The target is the sulfur carrier subunit of molybdopterin synthase from Acidimicrobiales. Its binding site is a mostly helical face, with small and hydrophobic residues flanked by charged ones.

Target sequence: MPRLLFFAAAREAAGLGAMDVTATTVSEAIGEAVARLPDSFGMVLPSCRVWLNGEPTDGHERCGEADEIAFIPPVSGGSL

Starting antibody Fv: VH: EVQLVQSGPELKKPGASVKVSCKASGYNIAIFLMNWVRQAPGQGLEWMGWILGFYDVTTYADDFKGRFVFSLDTSVSTAYLQISSLKAEDTAVYYCERINDPGNWGQGTLVTVSS VL: DIQVTQSPSSLSASVGDRVTITCITSTDVSNYLNWYQQKPGKVPKLLISGADTLEPGVPSRFSGSGSGTDFTLTISSLQPEDVATYYCLQRYSIFHTFGQGTKVEIK

Co-folded model of the target and the binder:
């Protein structure tokens, strides 16, 4: 199962640092996460960079058992 | 506050098409998941699928693949359900729902398909 | 697909009775289970999210418990306004599943 990793404000918004999903594309994995996680995660998501295995993604890539999808929000303090 | 306001009832003949609208206010419909739910007369709730405007993701339950199409128009904050090639068995109330927020169901749209 | 079996299908109880409704899922859904109330002629309403979290404005006589595959909605003291059909929904997988519903009536 692909593994989602949440960093910084995304981790705080998600309420956990990692979760496993059953999706077969990065886009579906994001939808699966949004359906499970608190609304606060959806609010942070548009500001996150999304990486597949350490590389930027536009969401179209397939994903599977060994894959990691990282959510990396901006580090600047303008979140208020 | 979040509100979902759906289009009015529809009376259609078999073979026609219908487009149900669900206008959202109080939040950005592009970033939260929108469920579509069917309730046939006297029956329980049936999950049809969801749409997430972020990354353009849709998922349909198996019984709803093909003739049922979800879409969003974020410029007018509105979700749509289009049903083509209508059958009598499509007669039901159709709800839009934002899954995890109180008061986040639309009021429902009755679609009646009869010859 | 994750199947959700709700029991009972219907029940009739007196005002003040404790009412228990169960949902059993075919696979482990962790705590990703919601409970909904649909009063006669009304739209459904979310009561409990995440198995046990009461939504704002929901009376404290409602509670949810369970995780994994076995989930319970409890009404500690049934009131006349609680006449409704209750549904659970699993939202663990990409495909969501409603239970078939439990109709609650007053004797």
């Amino acid at each position: 199962m692909p593994r989602l990793l949440f960093f910084a404000a995304a981790r705080e918004a998600a309420g956990l640092g990692a979760m496993d999903v059953t999706a077969t594309t990065v886009s579906e994995a994001i939808g699966e996460a949004v359906a499970r996680l608190p609304d606060s995660f959806g609010m942070v998501l548009p500001s996150c960079r999304v990486w597949l295995n350490g590389e930027p993604t536009d969401g179209h890539e397939r994903c599977g058992e060994a894959d990691e999808i990282a959510f990396i929000p901006p580090v600047s303090g303008g979140s208020l | 506050e979040v509100q979902l306001v759906q289009s009015g009832p529809e009376l259609k003949k078999p073979g026609a098409s219908v487009k149900v609208s669900c206008k959202a206010s109080g939040y950005n419909i592009a970033i939260f998941l929108m469920n579509w739910v069917r309730q046939a007369p006297g029956q329980g709730l049936e999950w049809m699928g969801w749409i997430l405007g972020f990354y353009d993701v849709t998922t349909y339950a198996d019984d709803f693949k093909g003739r049922f199409v979800f879409s969003l128009d974020t410029s007018v904050s509105t979700a749509y359900l289009q049903i083509s090639s209508l059958k009598a068995e499509d007669t039901a109330v159709y709800y839009c729902e934002r899954i995890n927020d109180p008061g986040n169901w639309g009021q429902g749209t009755l679609v009646t398909v009869s010859s | 697909d994750i199947q959700v079996t709700q029991s009972p299908s219907s029940l009739s109880a007196s005002v003040g009775d404790r009412v228990t409704i169960t949902c059993i899922t075919s696979t482990d859904v962790s705590n990703y289970l919601n409970w909904y109330q649909q009063k006669p002629g009304k739209v459904p309403k979310l009561l409990i999210s995440g198995a046990d979290t009461l939504e704002p404005g929901v009376p404290s006589r409602f509670s949810g418990s369970g995780s994994g595959t076995d989930f319970t909605l409890t009404i500690s003291s049934l009131q006349p306004e609680d006449v409704a059909t209750y549904y659970c929904l699993q939202r663990y997988s990409i495909f969501h599943t409603f239970g078939q519903g439990t109709k609650v009536e007053i004797k």

Numbering runs sequentially along each chain. All structures and binding effects described here are computed predictions, not measurements.

At the start, heavy-chain CDR-H1 and CDR-H2 cover target Ile30, Gly31, Val34, Ala35, Met43, Leu45 and Pro46. Heavy-chain Arg98 forms a salt bridge with target Asp39, while the light chain gathers around target Arg36. This design is the current lead until a mutant outperforms it.

## Light-chain p.Tyr92Glu

Engineered into the current lead, light-chain p.Tyr92Glu is predicted to loosen binding. In CDR-L3, Tyr92 lies against target Arg36 and hydrogen-bonds to it through the backbone. Glutamate only grazes target Glu32 and Arg36. Its complementary charge apparently cannot replace the ring's packing against arginine, despite new heavy-chain contacts elsewhere.

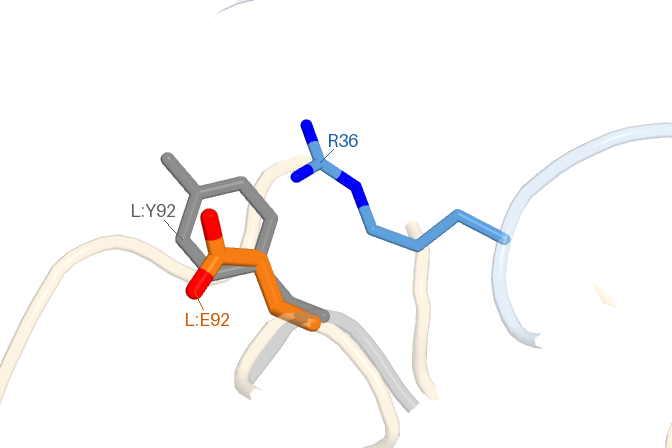
Light-chain p.Tyr92Glu beside target Arg36, with the old side chain gray, the new one orange and the target blue. Only one of the repeated predictions is pictured each time, with dashes for its possible hydrogen bonds; the text follows the consensus of the predictions, so the two can differ.

## Heavy-chain p.Leu33Phe

Consider heavy-chain p.Leu33Phe, which is expected to worsen binding sharply. Leu33 in CDR-H1 rests on target Ala35, whereas the mutant cannot be placed reliably on the target. The ring may be too bulky this close to the helix, though there are no contacts to confirm that.

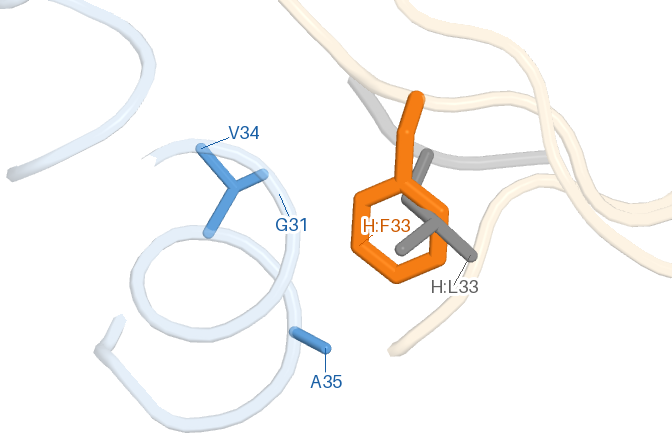
Heavy-chain p.Leu33Phe with target Gly31, Val34 and Ala35.

## Heavy-chain p.Asn100Leu

Carrying heavy-chain p.Asn100Leu, the antibody is predicted to bind more weakly than the current lead. Asn100 in CDR-H3 brushes target Ala35, Leu37 and Asp39, and leucine sits just as loosely by target Val34, Ala35 and Leu37. CDR-H2 contacts also shift. The edit seems to sacrifice a polar group without earning close packing.

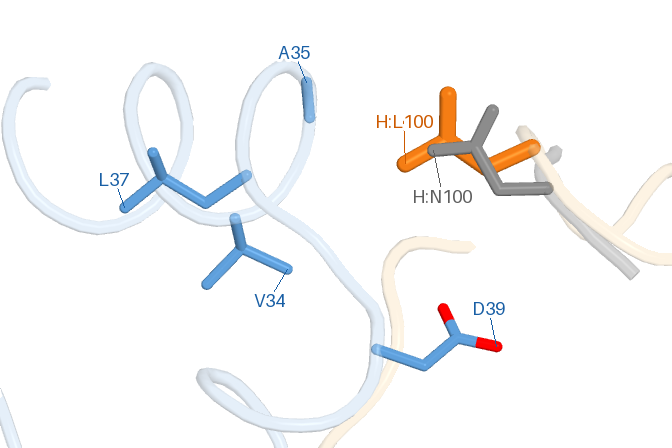
Heavy-chain p.Asn100Leu with target Val34, Ala35, Leu37 and Asp39.

## Heavy-chain p.Pro102Lys

If you make heavy-chain p.Pro102Lys, predicted binding goes up. Pro102 in CDR-H3 has no persistent target contact, while lysine just reaches target Asp39. Heavy-chain Asp101 lies near that same carboxylate, so a positive charge may ease their repulsion; removing proline could also relax the loop. Heavy-chain Tyr55 meanwhile trades target Ser27 for Asp58. This mutant becomes the current lead.

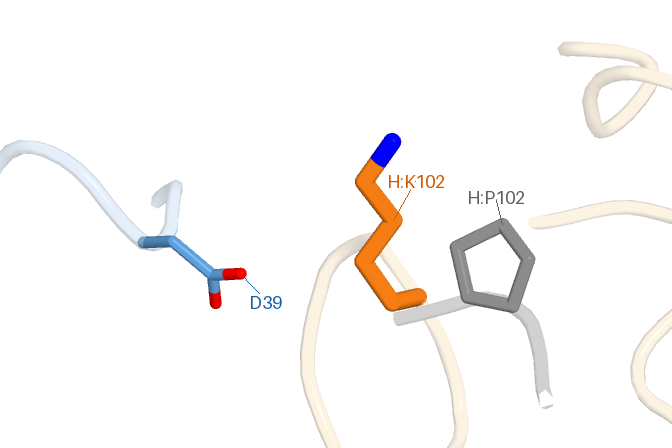
Heavy-chain p.Pro102Lys with target Asp39.

## Heavy-chain p.Asn100Val

Given heavy-chain p.Asn100Val, binding is expected to diminish. In the current lead, Asn100 now hydrogen-bonds to the backbone of target Val34 and Leu37. Valine leans on target Ala35, but its side chain cannot make those bonds. Together with the leucine result, this suggests that the position prefers a polar amide.

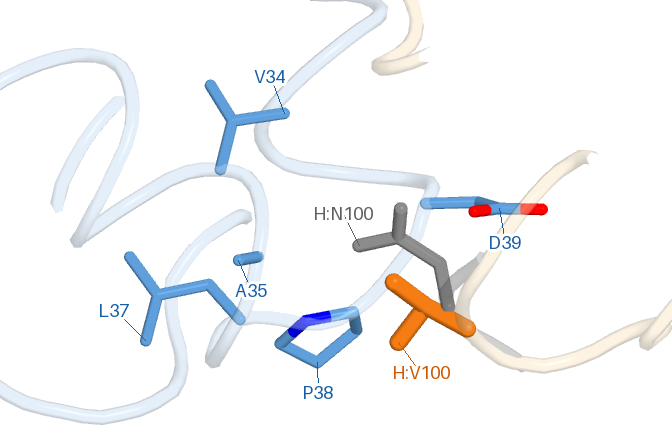
Heavy-chain p.Asn100Val with target Val34, Ala35, Leu37, Pro38 and Asp39.

## Light-chain p.Ile94Phe

Built into the current lead, light-chain p.Ile94Phe roughly preserves modelled binding. Ile94 in CDR-L3 touches target Glu28. Phenylalanine spreads over target Thr22, Ala23, Glu28 and Glu32, and its backbone hydrogen-bonds to Glu32. The heavy chain gains contacts too, but light-chain Arg91 loses its bond to the target Arg36 backbone, perhaps cancelling the gains. Ile94 stays.

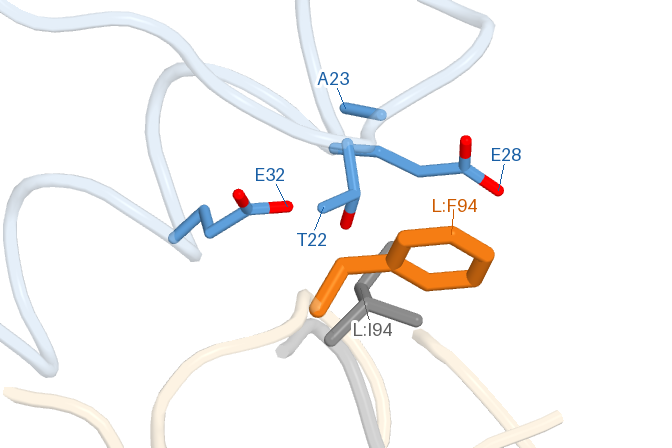
Light-chain p.Ile94Phe with target Thr22, Ala23, Glu28 and Glu32.

## Heavy-chain p.Tyr55Glu / light-chain p.Tyr92Ile

Consider heavy-chain p.Tyr55Glu / light-chain p.Tyr92Ile, a pair predicted to make binding far worse. Heavy-chain Tyr55 in CDR-H2 contacts target Ile30, Val50, Asp58 and Gly59, while light-chain Tyr92 holds target Arg36. The mutant yields no dependable bound structure. Placing an acid near hydrophobic residues and an aspartate could hurt, as could losing either ring, but the effects cannot be separated.

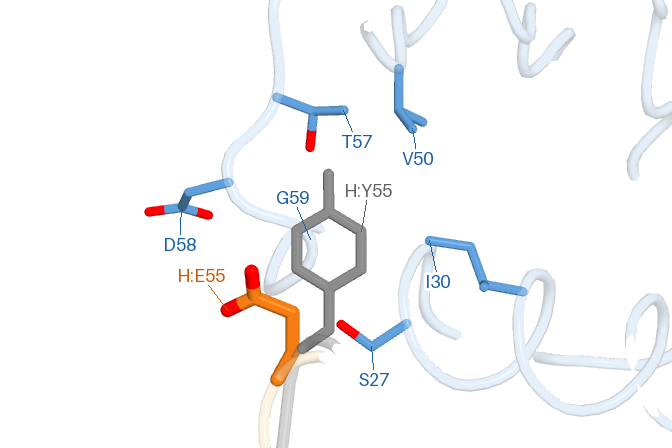
Heavy-chain p.Tyr55Glu with target Ser27, Ile30, Val50, Thr57, Asp58 and Gly59.

## Heavy-chain p.Leu52Tyr

Carrying heavy-chain p.Leu52Tyr, the antibody is predicted to be a stronger binder than the current lead. Leu52 in CDR-H2 only skims target Ile30, Gly31 and Val34. Tyrosine settles onto target Gly31, Val34 and Leu45, its flat ring plausibly filling the space over the glycine. That appears to outweigh heavy-chain Phe54 leaving target Leu45 and heavy-chain Tyr55 shifting from target Asp58 to Ser27. The edit is carried forward.

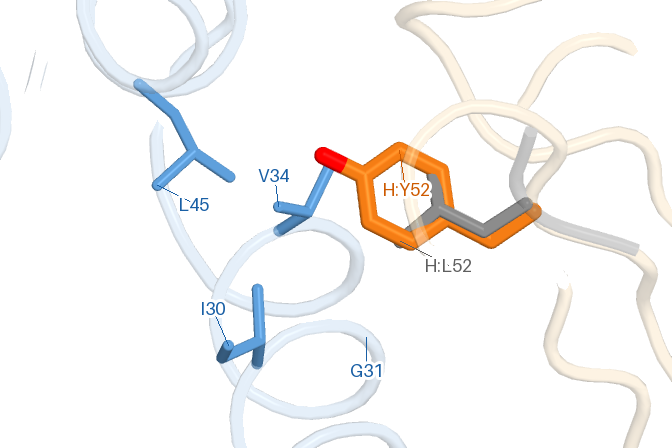
Heavy-chain p.Leu52Tyr with target Ile30, Gly31, Val34 and Leu45.

## Light-chain p.His96Tyr

If you make light-chain p.His96Tyr, computed binding goes down. His96 in CDR-L3 scarcely meets target Ala35, whereas tyrosine presses against it and hydrogen-bonds to its backbone. Heavy-chain Tyr55 also picks up target Leu45. These added contacts do not explain the decline, and His96 stays.

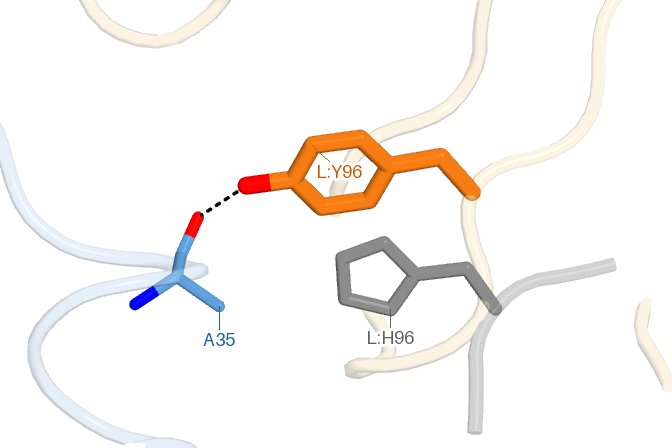
Light-chain p.His96Tyr with target Ala35.

## Heavy-chain p.Tyr52Met

Given heavy-chain p.Tyr52Met, the expectation is weaker binding. Methionine keeps tyrosine's contacts with target Gly31 and Val34 and adds Ile30, but cedes target Leu45 to heavy-chain Phe54. With both leucine and methionine trailing tyrosine, this patch probably suits a broad, rigid ring better than an aliphatic chain.

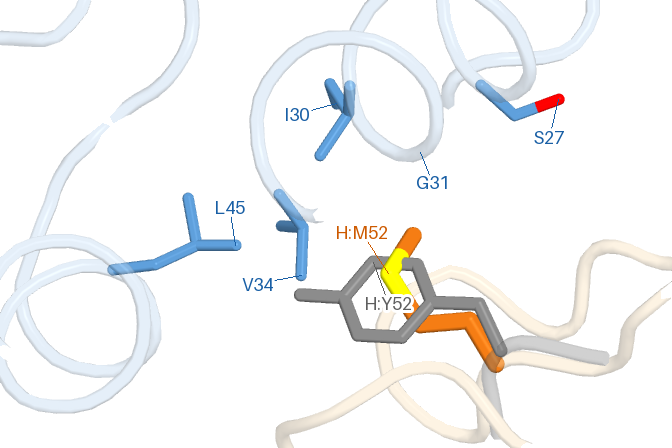
Heavy-chain p.Tyr52Met with target Ser27, Ile30, Gly31, Val34 and Leu45.

## Light-chain p.Arg91Glu

Introduced into the current lead, light-chain p.Arg91Glu loosens predicted binding. Arg91 in CDR-L3 hydrogen-bonds to the backbone of target Ala35 and Arg36, while glutamate makes only glancing contact with Arg36. Carbonyls exposed at the end of a helix favor a hydrogen-bond donor, which likely explains the preference. New light-chain contacts with target Met1 and Thr22 do not compensate.

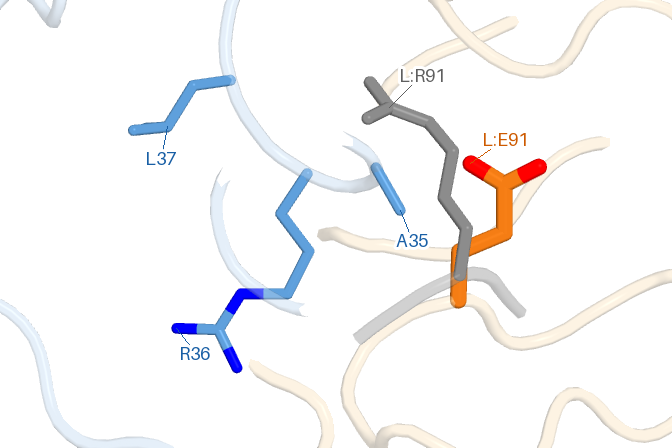
Light-chain p.Arg91Glu with target Ala35, Arg36 and Leu37.

## Heavy-chain p.Leu33Val/p.Phe54Leu

Consider heavy-chain p.Leu33Val/p.Phe54Leu, which is expected to improve binding. In CDR-H1, Val33 retains leucine's contacts with target Val34 and Ala35 and adds Gly31. In CDR-H2, Leu54 covers target Leu45 and Pro46, where phenylalanine held only Pro46. Heavy-chain Tyr52 gains target Ile30, and the light chain reaches target Met1 and Thr22. Smaller side chains may let the antibody sit closer, although neither edit can be credited alone. Both join the current lead.

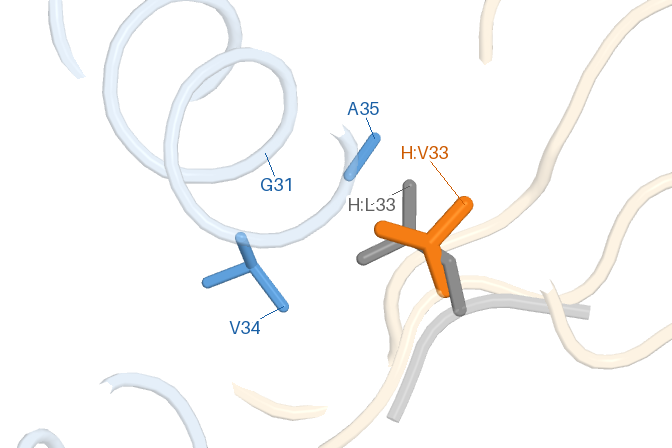
Heavy-chain p.Leu33Val with target Gly31, Val34 and Ala35.

## Heavy-chain p.Tyr55Met

Carrying heavy-chain p.Tyr55Met, the antibody is predicted to bind about as well as the current lead. Methionine lies against target Ser27 and Ile30 just as tyrosine does, suggesting that nonpolar bulk matters more here than the ring or hydroxyl. Tyr55 is retained.

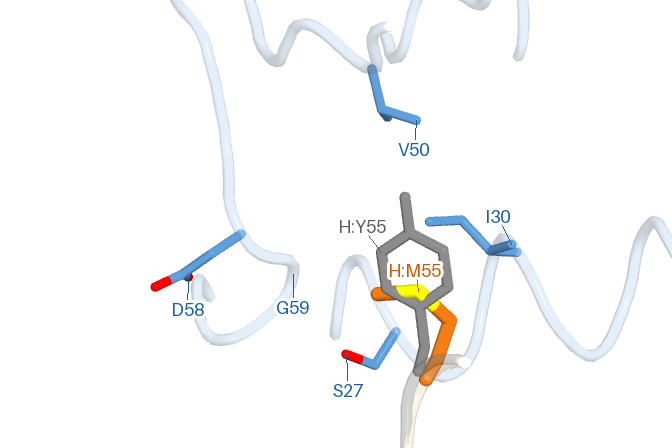
Heavy-chain p.Tyr55Met with target Ser27, Ile30, Val50, Asp58 and Gly59.

## Heavy-chain p.Tyr55Asp

If you make heavy-chain p.Tyr55Asp, modelled binding drops. Aspartate hydrogen-bonds to target Ser27 but gives up tyrosine's packing against Ser27 and Ile30. The losses spread: heavy-chain Val33 releases target Gly31, and heavy-chain Tyr52 and Leu54 release target Leu45. A short, charged residue seems unable to support this hydrophobic cluster.

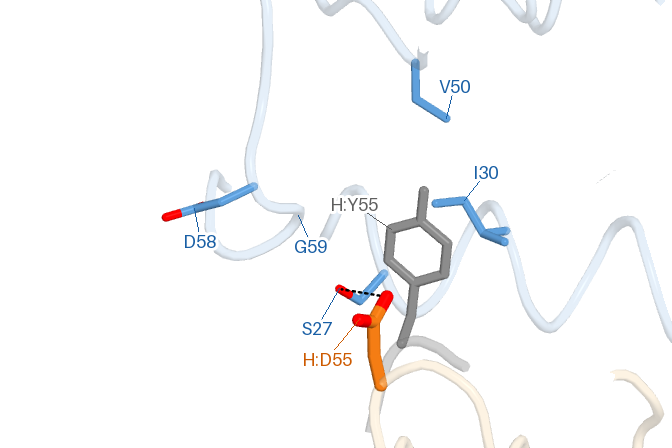
Heavy-chain p.Tyr55Asp with target Ser27, Ile30, Val50, Asp58 and Gly59.

## Heavy-chain p.Ile31Leu

Given heavy-chain p.Ile31Leu, binding is expected to be essentially unaltered. Ile31 in CDR-H1 touches target Met43 and Pro46; leucine keeps only Pro46, and light-chain Tyr92 loses target Met1. The lost contacts appear to contribute little. The edit is not kept.

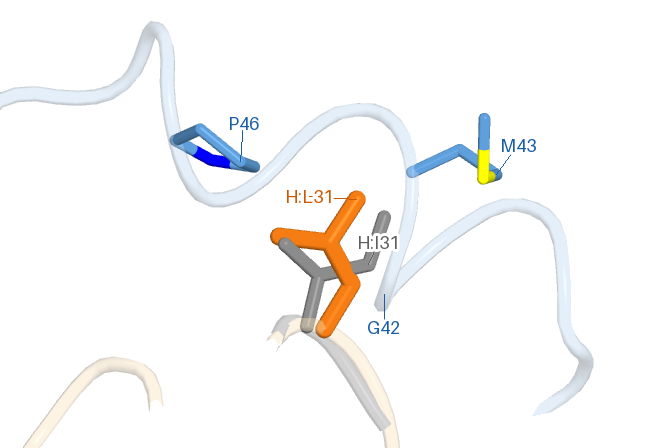
Heavy-chain p.Ile31Leu with target Gly42, Met43 and Pro46.

## What the predictions favor

The best design carries heavy-chain p.Leu33Val/p.Leu52Tyr/p.Phe54Leu/p.Pro102Lys and the original light chain. It is predicted to bind far better than the starting antibody, with a confidently modelled interface.

Final sequence: VH: EVQLVQSGPELKKPGASVKVSCKASGYNIAIFVMNWVRQAPGQGLEWMGWIYGLYDVTTYADDFKGRFVFSLDTSVSTAYLQISSLKAEDTAVYYCERINDKGNWGQGTLVTVSS VL: DIQVTQSPSSLSASVGDRVTITCITSTDVSNYLNWYQQKPGKVPKLLISGADTLEPGVPSRFSGSGSGTDFTLTISSLQPEDVATYYCLQRYSIFHTFGQGTKVEIK

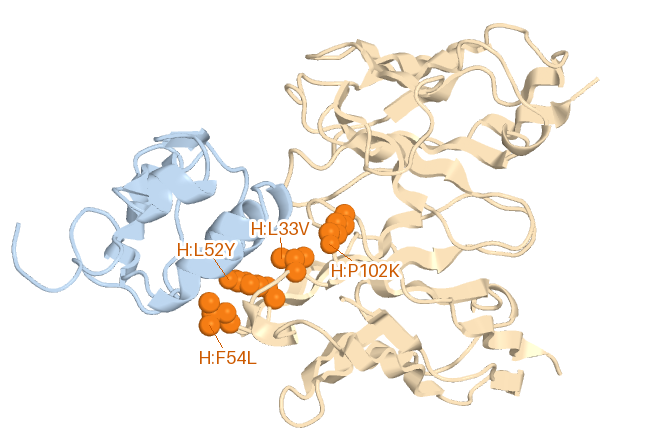
The final complex, with the target pale blue, the antibody pale orange and the changed side chains as orange spheres.

The predictions favor a closely fitted hydrophobic heavy-chain surface over target Ile30, Gly31, Val34, Ala35, Leu45 and Pro46. Heavy-chain position 52 does best with tyrosine, and positions 33 and 54 with valine and leucine, tested only as a pair. Heavy-chain position 55 accepts tyrosine or methionine, and position 31 isoleucine or leucine.

Around that core, they favor light-chain Tyr92 against target Arg36, light-chain Arg91 as a donor to the target backbone, and polar Asn100 in the heavy chain. Near target Asp39, heavy-chain Lys102 is preferred to proline, alongside the salt bridge from heavy-chain Arg98, which is untested by editing.

In the heavy chain, the predictions argue against phenylalanine at 33, an acid at 55 and aliphatic residues at 100. In the light chain, they disfavor glutamate at 91 or 92 and tyrosine at 96. Extra contact alone is a poor guide: larger rings at light-chain positions 94 and 96 touch more of the target without improving predicted binding.